# Shaping a minibinder against uridine kinase

The target is uridine kinase from Actinomycetes, an enzyme that phosphorylates uridine. The sequence used here may represent one domain of the protein.

Target sequence: MGGNGFSVGRDAEIAAARVMVVHTLAEWIVARCREWVVRVAVDGPDAAGKTTLADELAERIGGRGRPVIRAGVDAFHRPRAERRRRGELSPHGYFLDAFDYGALRRLLLDPLGPGGDRWYRTAAFDLRAESAVDTPADLAPADAVLLVDGVFLLRRELREHWDVSIFFGISPGESLRRALLRDVDLFGSPAAVRERYEARYLPAQEMYRRNAAPHERAHFLLDNTDPANPRILRSPA

The starting design is a helical minibinder of 72 residues.

Starting sequence: MHALTPSERELIDELWQVLIRHGMDDEADRDEWDRIVEEGDRSTDPGNFEDALRRIWRIARRFWRRLRAAEQ

Here is the predicted structure of the unmutated complex.
Amino acid sequence: MGGNGFSVGRDAEIAAARVMVVHTLAEWIVARCREWVVRVAVDGPDAAGKTTLADELAERIGGRGRPVIRAGVDAFHRPRAERRRRGELSPHGYFLDAFDYGALRRLLLDPLGPGGDRWYRTAAFDLRAESAVDTPADLAPADAVLLVDGVFLLRRELREHWDVSIFFGISPGESLRRALLRDVDLFGSPAAVRERYEARYLPAQEMYRRNAAPHERAHFLLDNTDPANPRILRSPA
Amino acid sequence: MHALTPSERELIDELWQVLIRHGMDDEADRDEWDRIVEEGDRSTDPGNFEDALRRIWRIARRFWRRLRAAEQ
Repeated sequence: MGGNGFSVGRDAEIAAARVMVVHTLAEWIVARCREWVVRVAVDGPDAAGKTTLADELAERIGGRGRPVIRAGVDAFHRPRAERRRRGELSPHGYFLDAFDYGALRRLLLDPLGPGGDRWYRTAAFDLRAESAVDTPADLAPADAVLLVDGVFLLRRELREHWDVSIFFGISPGESLRRALLRDVDLFGSPAAVRERYEARYLPAQEMYRRNAAPHERAHFLLDNTDPANPRILRSPA
Repeated sequence: MHALTPSERELIDELWQVLIRHGMDDEADRDEWDRIVEEGDRSTDPGNFEDALRRIWRIARRFWRRLRAAEQ
């Protein structure tokens, strides 16, 4: 007995609807100026599906002949001592301390932006190894597209760096429900997942909403609460 | 430019591949799909892509309904 896949007809409908959304987003991005790198943020709450969308976009955009640079905010974490300085469950710690936004700007966004030299790095820290990453810089083609997925990408420190931004507008309840399906093994139990989301991740997202209004600022507001009916609720005129 | 662009053609082809992957094998539907694409390539109407898309979506919806009925 399949969960959400009770029907081959419904699965076909979901697949077609997803193709439409990915096509719409990719077409807009590919149509952007080719004289400099286009920098794209894929932003949204934890468990929203950001990484999957960014990977699908990367494949589609690459198939259109624009080189793609793929990165994620997770590769720019601060060391454990810094990111946990306010406690293990602190929403302020997550929003303020988890990521090294200076490194993200210096190593990736500024080089690929106006006046940049296009020598970029996509990582500064390996979260699993808990260690700095010091790989050589690469030179971006002038017509490349940078796709970065992560939380908090439209914060004040970053929001002027993006040429295109996509924000997942899913509810806190839906974020938690998806986490309970995804993260039990990571945190050890459904109760542990709930505790972490309710104490840290969801309040941090509320802080983010109040401070940066990403749902109002993003060029594309995307609702994928129902996978059979993913919707672009707002797009650029 | 009102004819289907290469990007629009790719989308339409990809949607067909979704149907194929889910068991589309109806020759009449394939012929109708091909006619829609051919007409789209020749059209000068401003709403050409939107019209082609609506027409192929009708084929897709018929197919999804057939799949659901067969599962009953």

The site is largely helical, comprising target residues from S7 to E27 together with R60 and R64. The binder meets it with its first and third helices. Every structure and binding outcome described here is computed, not measured. Each step mutates the parent, meaning the best design so far, and is judged against it.

## The first helix

Step 1 introduces L11Y, which is predicted to weaken binding greatly. In the parent, binder L11 rests against target M20 and H23, whereas the variant cannot be placed on the target with confidence. A broad, rigid ring may be hard to accommodate where the leucine sits.

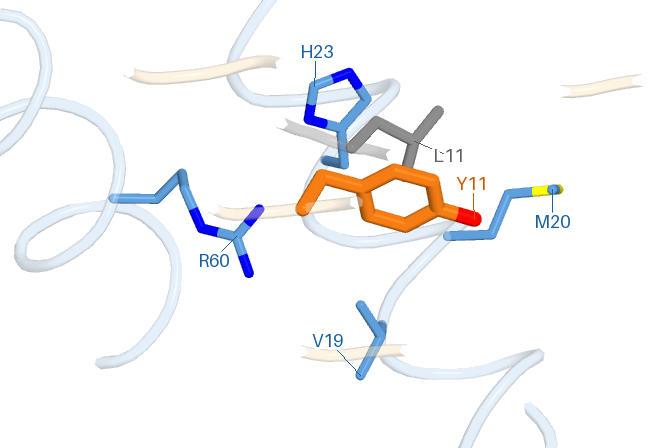
L11Y near target V19, M20, H23 and R60, with the old side chain gray, the new one orange and target residues blue, as in all close-ups. Dashes in these pictures mark polar contacts in a single prediction; the discussion ignores those that don't recur across predictions.

In step 2, E14Y ranks far worse than the parent. Binder E14 lies against target V19 and forms a salt bridge with target R60. The variant has no reliable bound model, plausibly because tyrosine removes the charge that pairs with the arginine while adding bulk.

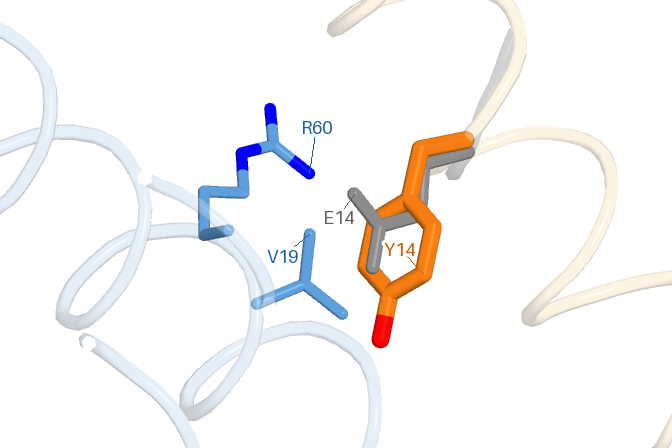
E14Y beside target V19 and R60, with the variant superimposed on the parent's pose.

Step 3 combines L11M and H22Y, and the pair is expected to enhance affinity. Binder M11 keeps the leucine's contacts with target M20 and H23, while Y22 takes the histidine's place against target V8, D11 and A12. Flexible methionine and a larger ring may fit these surfaces more closely, though their contributions cannot be separated.

Elsewhere, binder S7 gains a hydrogen bond to target H23, binder E14 loses contact with target V19, and binder R68 comes up against the like-charged target R10. Both mutations are carried forward.

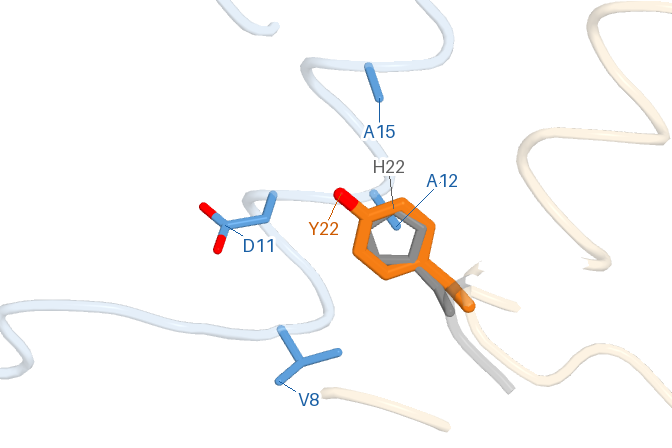
H22Y with target V8, D11, A12 and A15.

## Contacts across both helices

Step 4 makes A60M and R68K in the third helix, and binding is predicted to strengthen. Binder A60 has no consistent target contact, and M60 only grazes target A16. K68 preserves the arginine's contact with target G9 and salt bridge to target E13, but no longer approaches target R10.

Relief of that repulsion is a reasonable explanation, although neither mutation is tested alone. Binder E10 also gains contact with target R60, while the binder's S7 and W57 lose target H23 and A16, respectively. This variant becomes the parent.

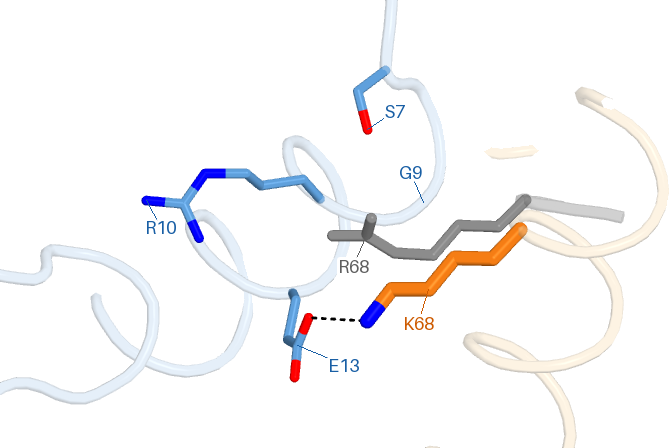
R68K with target S7, G9, R10 and E13.

Y22L and K68R, made together in step 5, are predicted to diminish binding sharply. The parent's Y22 covers target V8, D11 and A12, and its K68 pairs with target E13, but the variant yields no dependable pose. Earlier designs bind in the models with arginine at 68, so suspicion falls more on the loss of the ring at 22, though this step does not isolate it.

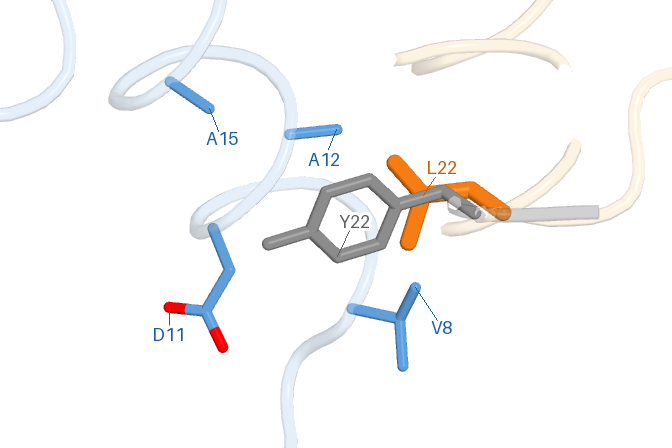
Y22L with target V8, D11, A12 and A15.

Step 6 tries M11F, and the variant ranks far worse. Binder M11 nestles against target M20 and H23; with phenylalanine, the complex is no longer modelled with confidence. Since phenylalanine lacks tyrosine's hydroxyl, the ring itself is the likely difficulty both here and in step 1.

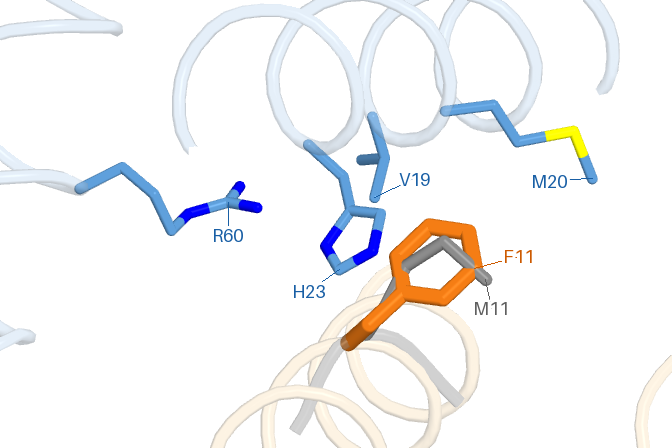
M11F with target V19, M20, H23 and R60.

With Y22F in step 7, predicted binding is essentially unchanged. Binder F22 meets target V8, D11 and A12 just as tyrosine does, suggesting that the hydroxyl adds little. The parent keeps Y22.

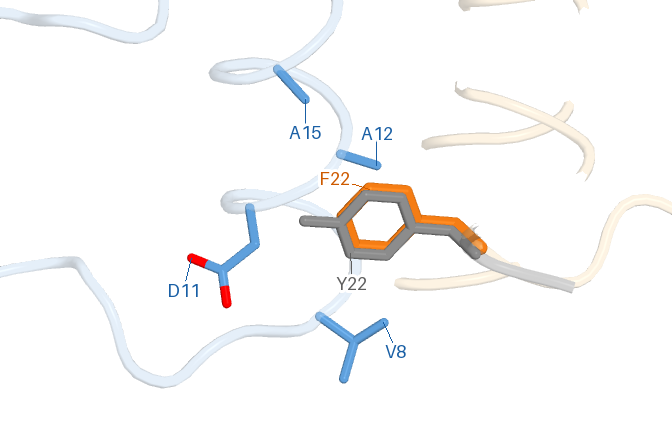
Y22F with target V8, D11, A12 and A15.

## The end of the third helix

Step 8, E71T, is expected to reduce affinity. Binder E71 lies against target S7 and V8 and hydrogen-bonds to the backbone of V8 and G9. These residues begin a target helix, where exposed backbone NH groups generally welcome a carboxylate. Threonine, shorter and neutral, makes no lasting target contact, and binder E10 also loses target R60.

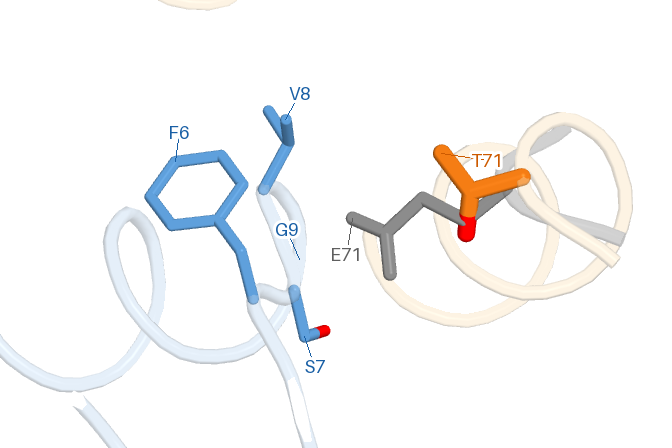
E71T with target F6, S7, V8 and G9.

Step 9 places asparagine at the same position, and E71N also ranks worse. Binder N71 touches target G5 and hydrogen-bonds to its backbone, giving up the glutamate's hold on target S7, V8 and G9. Binder V18 loses target A16 as well. A hydrogen bond elsewhere apparently does not make up for the reach and charge of glutamate.

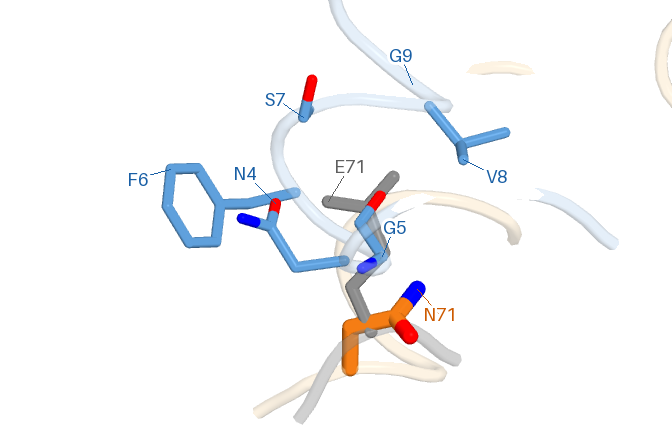
E71N with the target segment from N4 to G9.

## The middle of the site and its margins

Step 10 pairs M11F with W64F and is predicted to weaken binding. Binder F11 adds target V19 to the methionine's contacts with M20 and H23, and F64 retains the tryptophan's contacts with target A12, E13 and A16. Binder K68 lies closer against target E13, but the binder's L15 and E10 lose target M20 and R60, respectively.

A ring can therefore be modelled at position 11, perhaps at the expense of neighboring packing. Step 6 makes M11F the likelier cause of the decline.

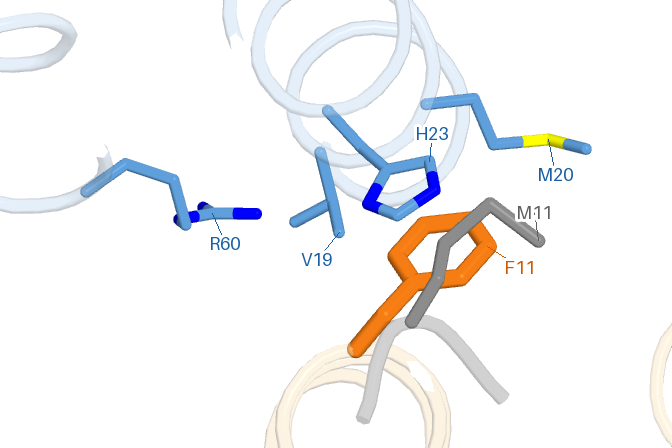
M11F, in the double mutant, with target V19, M20, H23 and R60.

Binding is predicted to diminish with L67K in step 11. Binder L67 sits against target G9, whereas lysine only brushes V8 and G9, and binder E10 loses target R60. Leucine's compact nonpolar end probably covers this patch better than a mobile, charged chain.

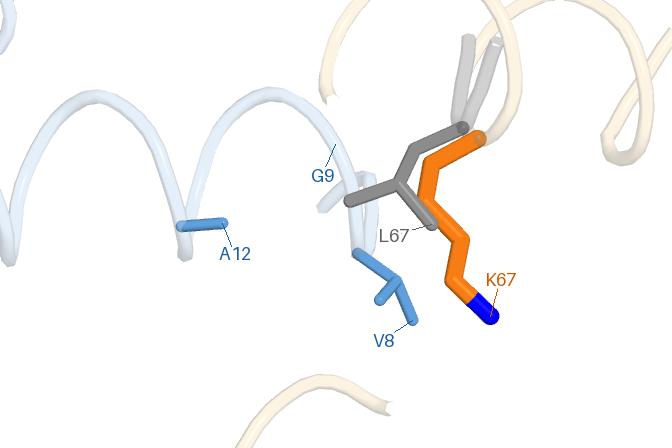
L67K with target V8, G9 and A12.

Step 12 introduces R21W, which ranks worse. Binder R21 makes only glancing contact with target A15, and tryptophan finds no stable partner. Binder S7 regains its hydrogen bond to target H23, while binder E10 loses target R60. These shifts do not clearly explain the result, though a large nonpolar ring may be ill suited to the edge of the interface.

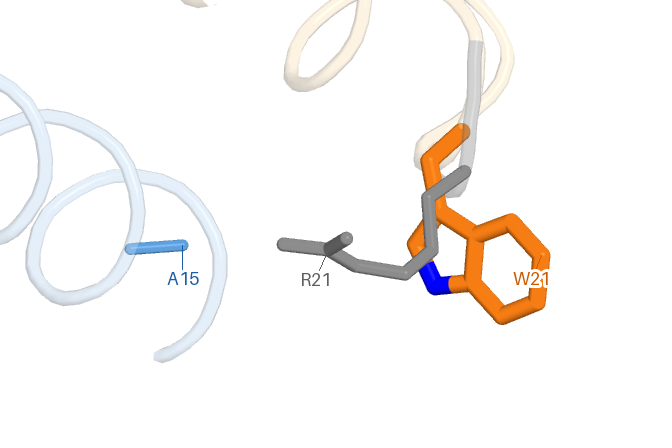
R21W beside target A15.

In step 13, W64F alone is expected to enhance affinity. Binder F64 meets target A12, E13 and A16, as tryptophan does, so the smaller ring may simply seat better over the alanines. The result supports M11F as the liability in step 10. Binder E10 loses target R60 here too, so that loss alone is a poor explanation for earlier declines. F64 is carried forward.

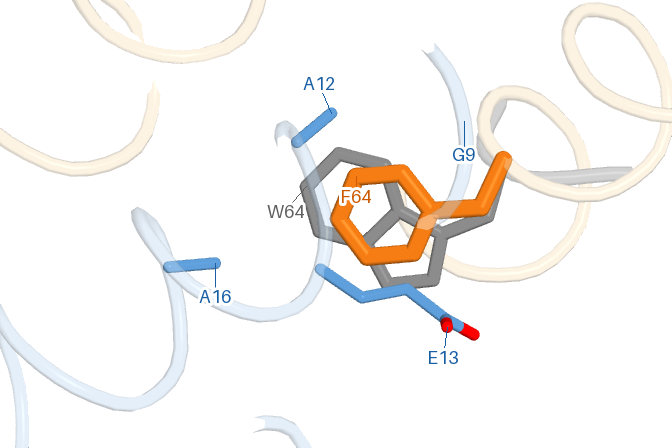
W64F with target G9, A12, E13 and A16.

Step 14 makes W57K, and predicted binding strengthens. Both the old and the new side chain lie against target M20, so the contacts do not account for the gain. Lysine's hydrocarbon stem may supply enough packing while its charged tip faces solvent. K57 joins the parent.

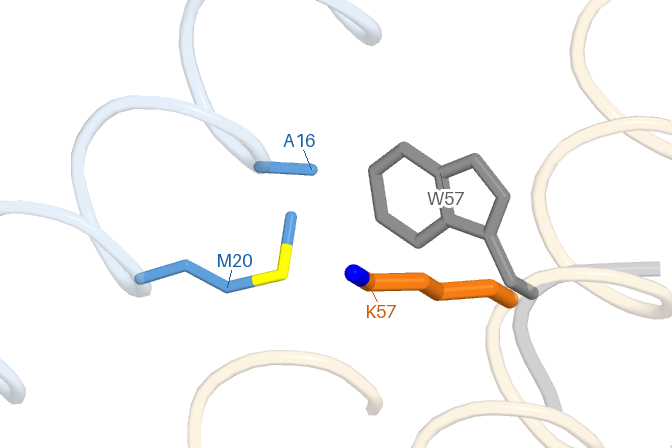
W57K with target A16 and M20.

## Polar and aromatic positions on the first helix

E10Q and R21I together, in step 15, are expected to reduce affinity. Binder E10 lightly contacts target R60 and R64, while Q10 skims only R64. I21 loses the arginine's slight contact with target A15. Removing a negative charge near the target arginines could be costly, as could placing a β-branched residue in a helix, but the two effects cannot be separated.

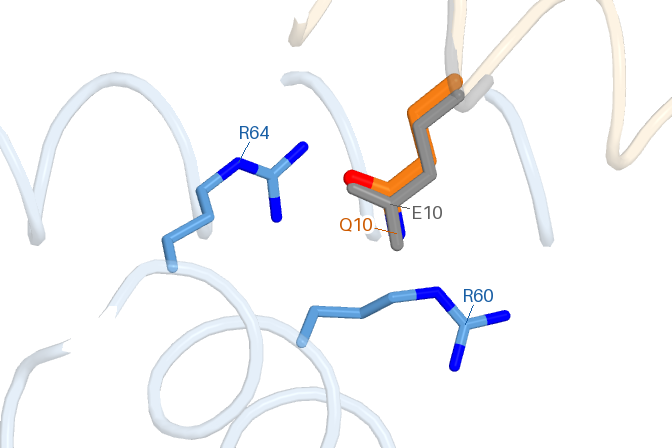
E10Q with target R60 and R64.

Step 16 applies Y22F to the current parent, and the variant ranks about the same. Either ring covers target V8, D11 and A12, which again suggests that the hydroxyl is dispensable. Y22 stays.

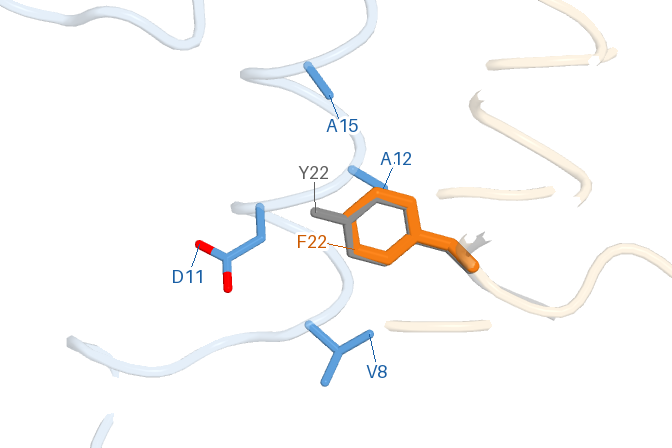
Y22F in this parent, with target V8, D11, A12 and A15.

## The complete interface

The best design is the product of step 14, carrying L11M, H22Y, W57K, A60M, W64F and R68K. It ranks far better than the starting design, and its interface is predicted with confidence.

Final sequence: MHALTPSEREMIDELWQVLIRYGMDDEADRDEWDRIVEEGDRSTDPGNFEDALRRIKRIMRRFFRRLKAAEQ

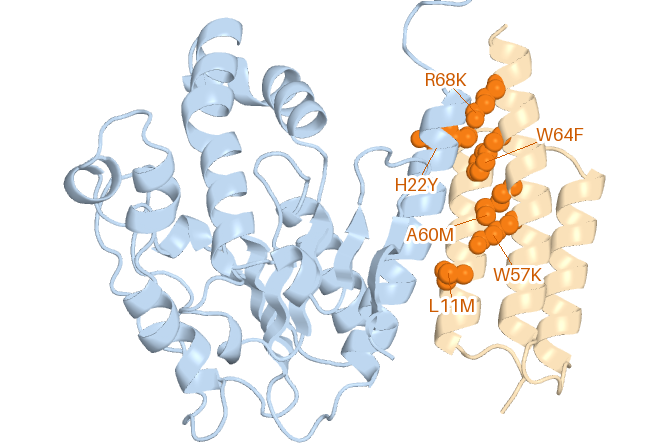
The whole final complex, with the target pale blue, the binder pale orange and side chains that differ from the start shown as orange spheres.

The predictions favor a binder that covers the target helix from V8 to H23 with nonpolar side chains of the right size. Binder position 11 suits methionine or leucine against target M20 and H23. Position 22 takes tyrosine or phenylalanine over target V8, D11 and A12, and position 64 prefers phenylalanine to tryptophan over target A12, E13 and A16. Binder L67 covers target G9, and lysine serves better than tryptophan at 57, beside target M20. Binder L15 and V18, never varied here, complete the packing around target A16.

Around this core, the models favor well-placed polar partners: binder E14 for target R60, K68 for target E13, and E71 for target S7 and the backbone of V8 and G9. The unvaried binder S7 hydrogen-bonds to target E27 and R64.

The predictions argue against aromatic rings at binder position 11, tyrosine at 14, tryptophan at 21, lysine at 67 and short neutral residues at 71. More tentatively, because the evidence comes from paired mutations, they discourage leucine at 22, arginine at 68 and loss of the negative charge at 10.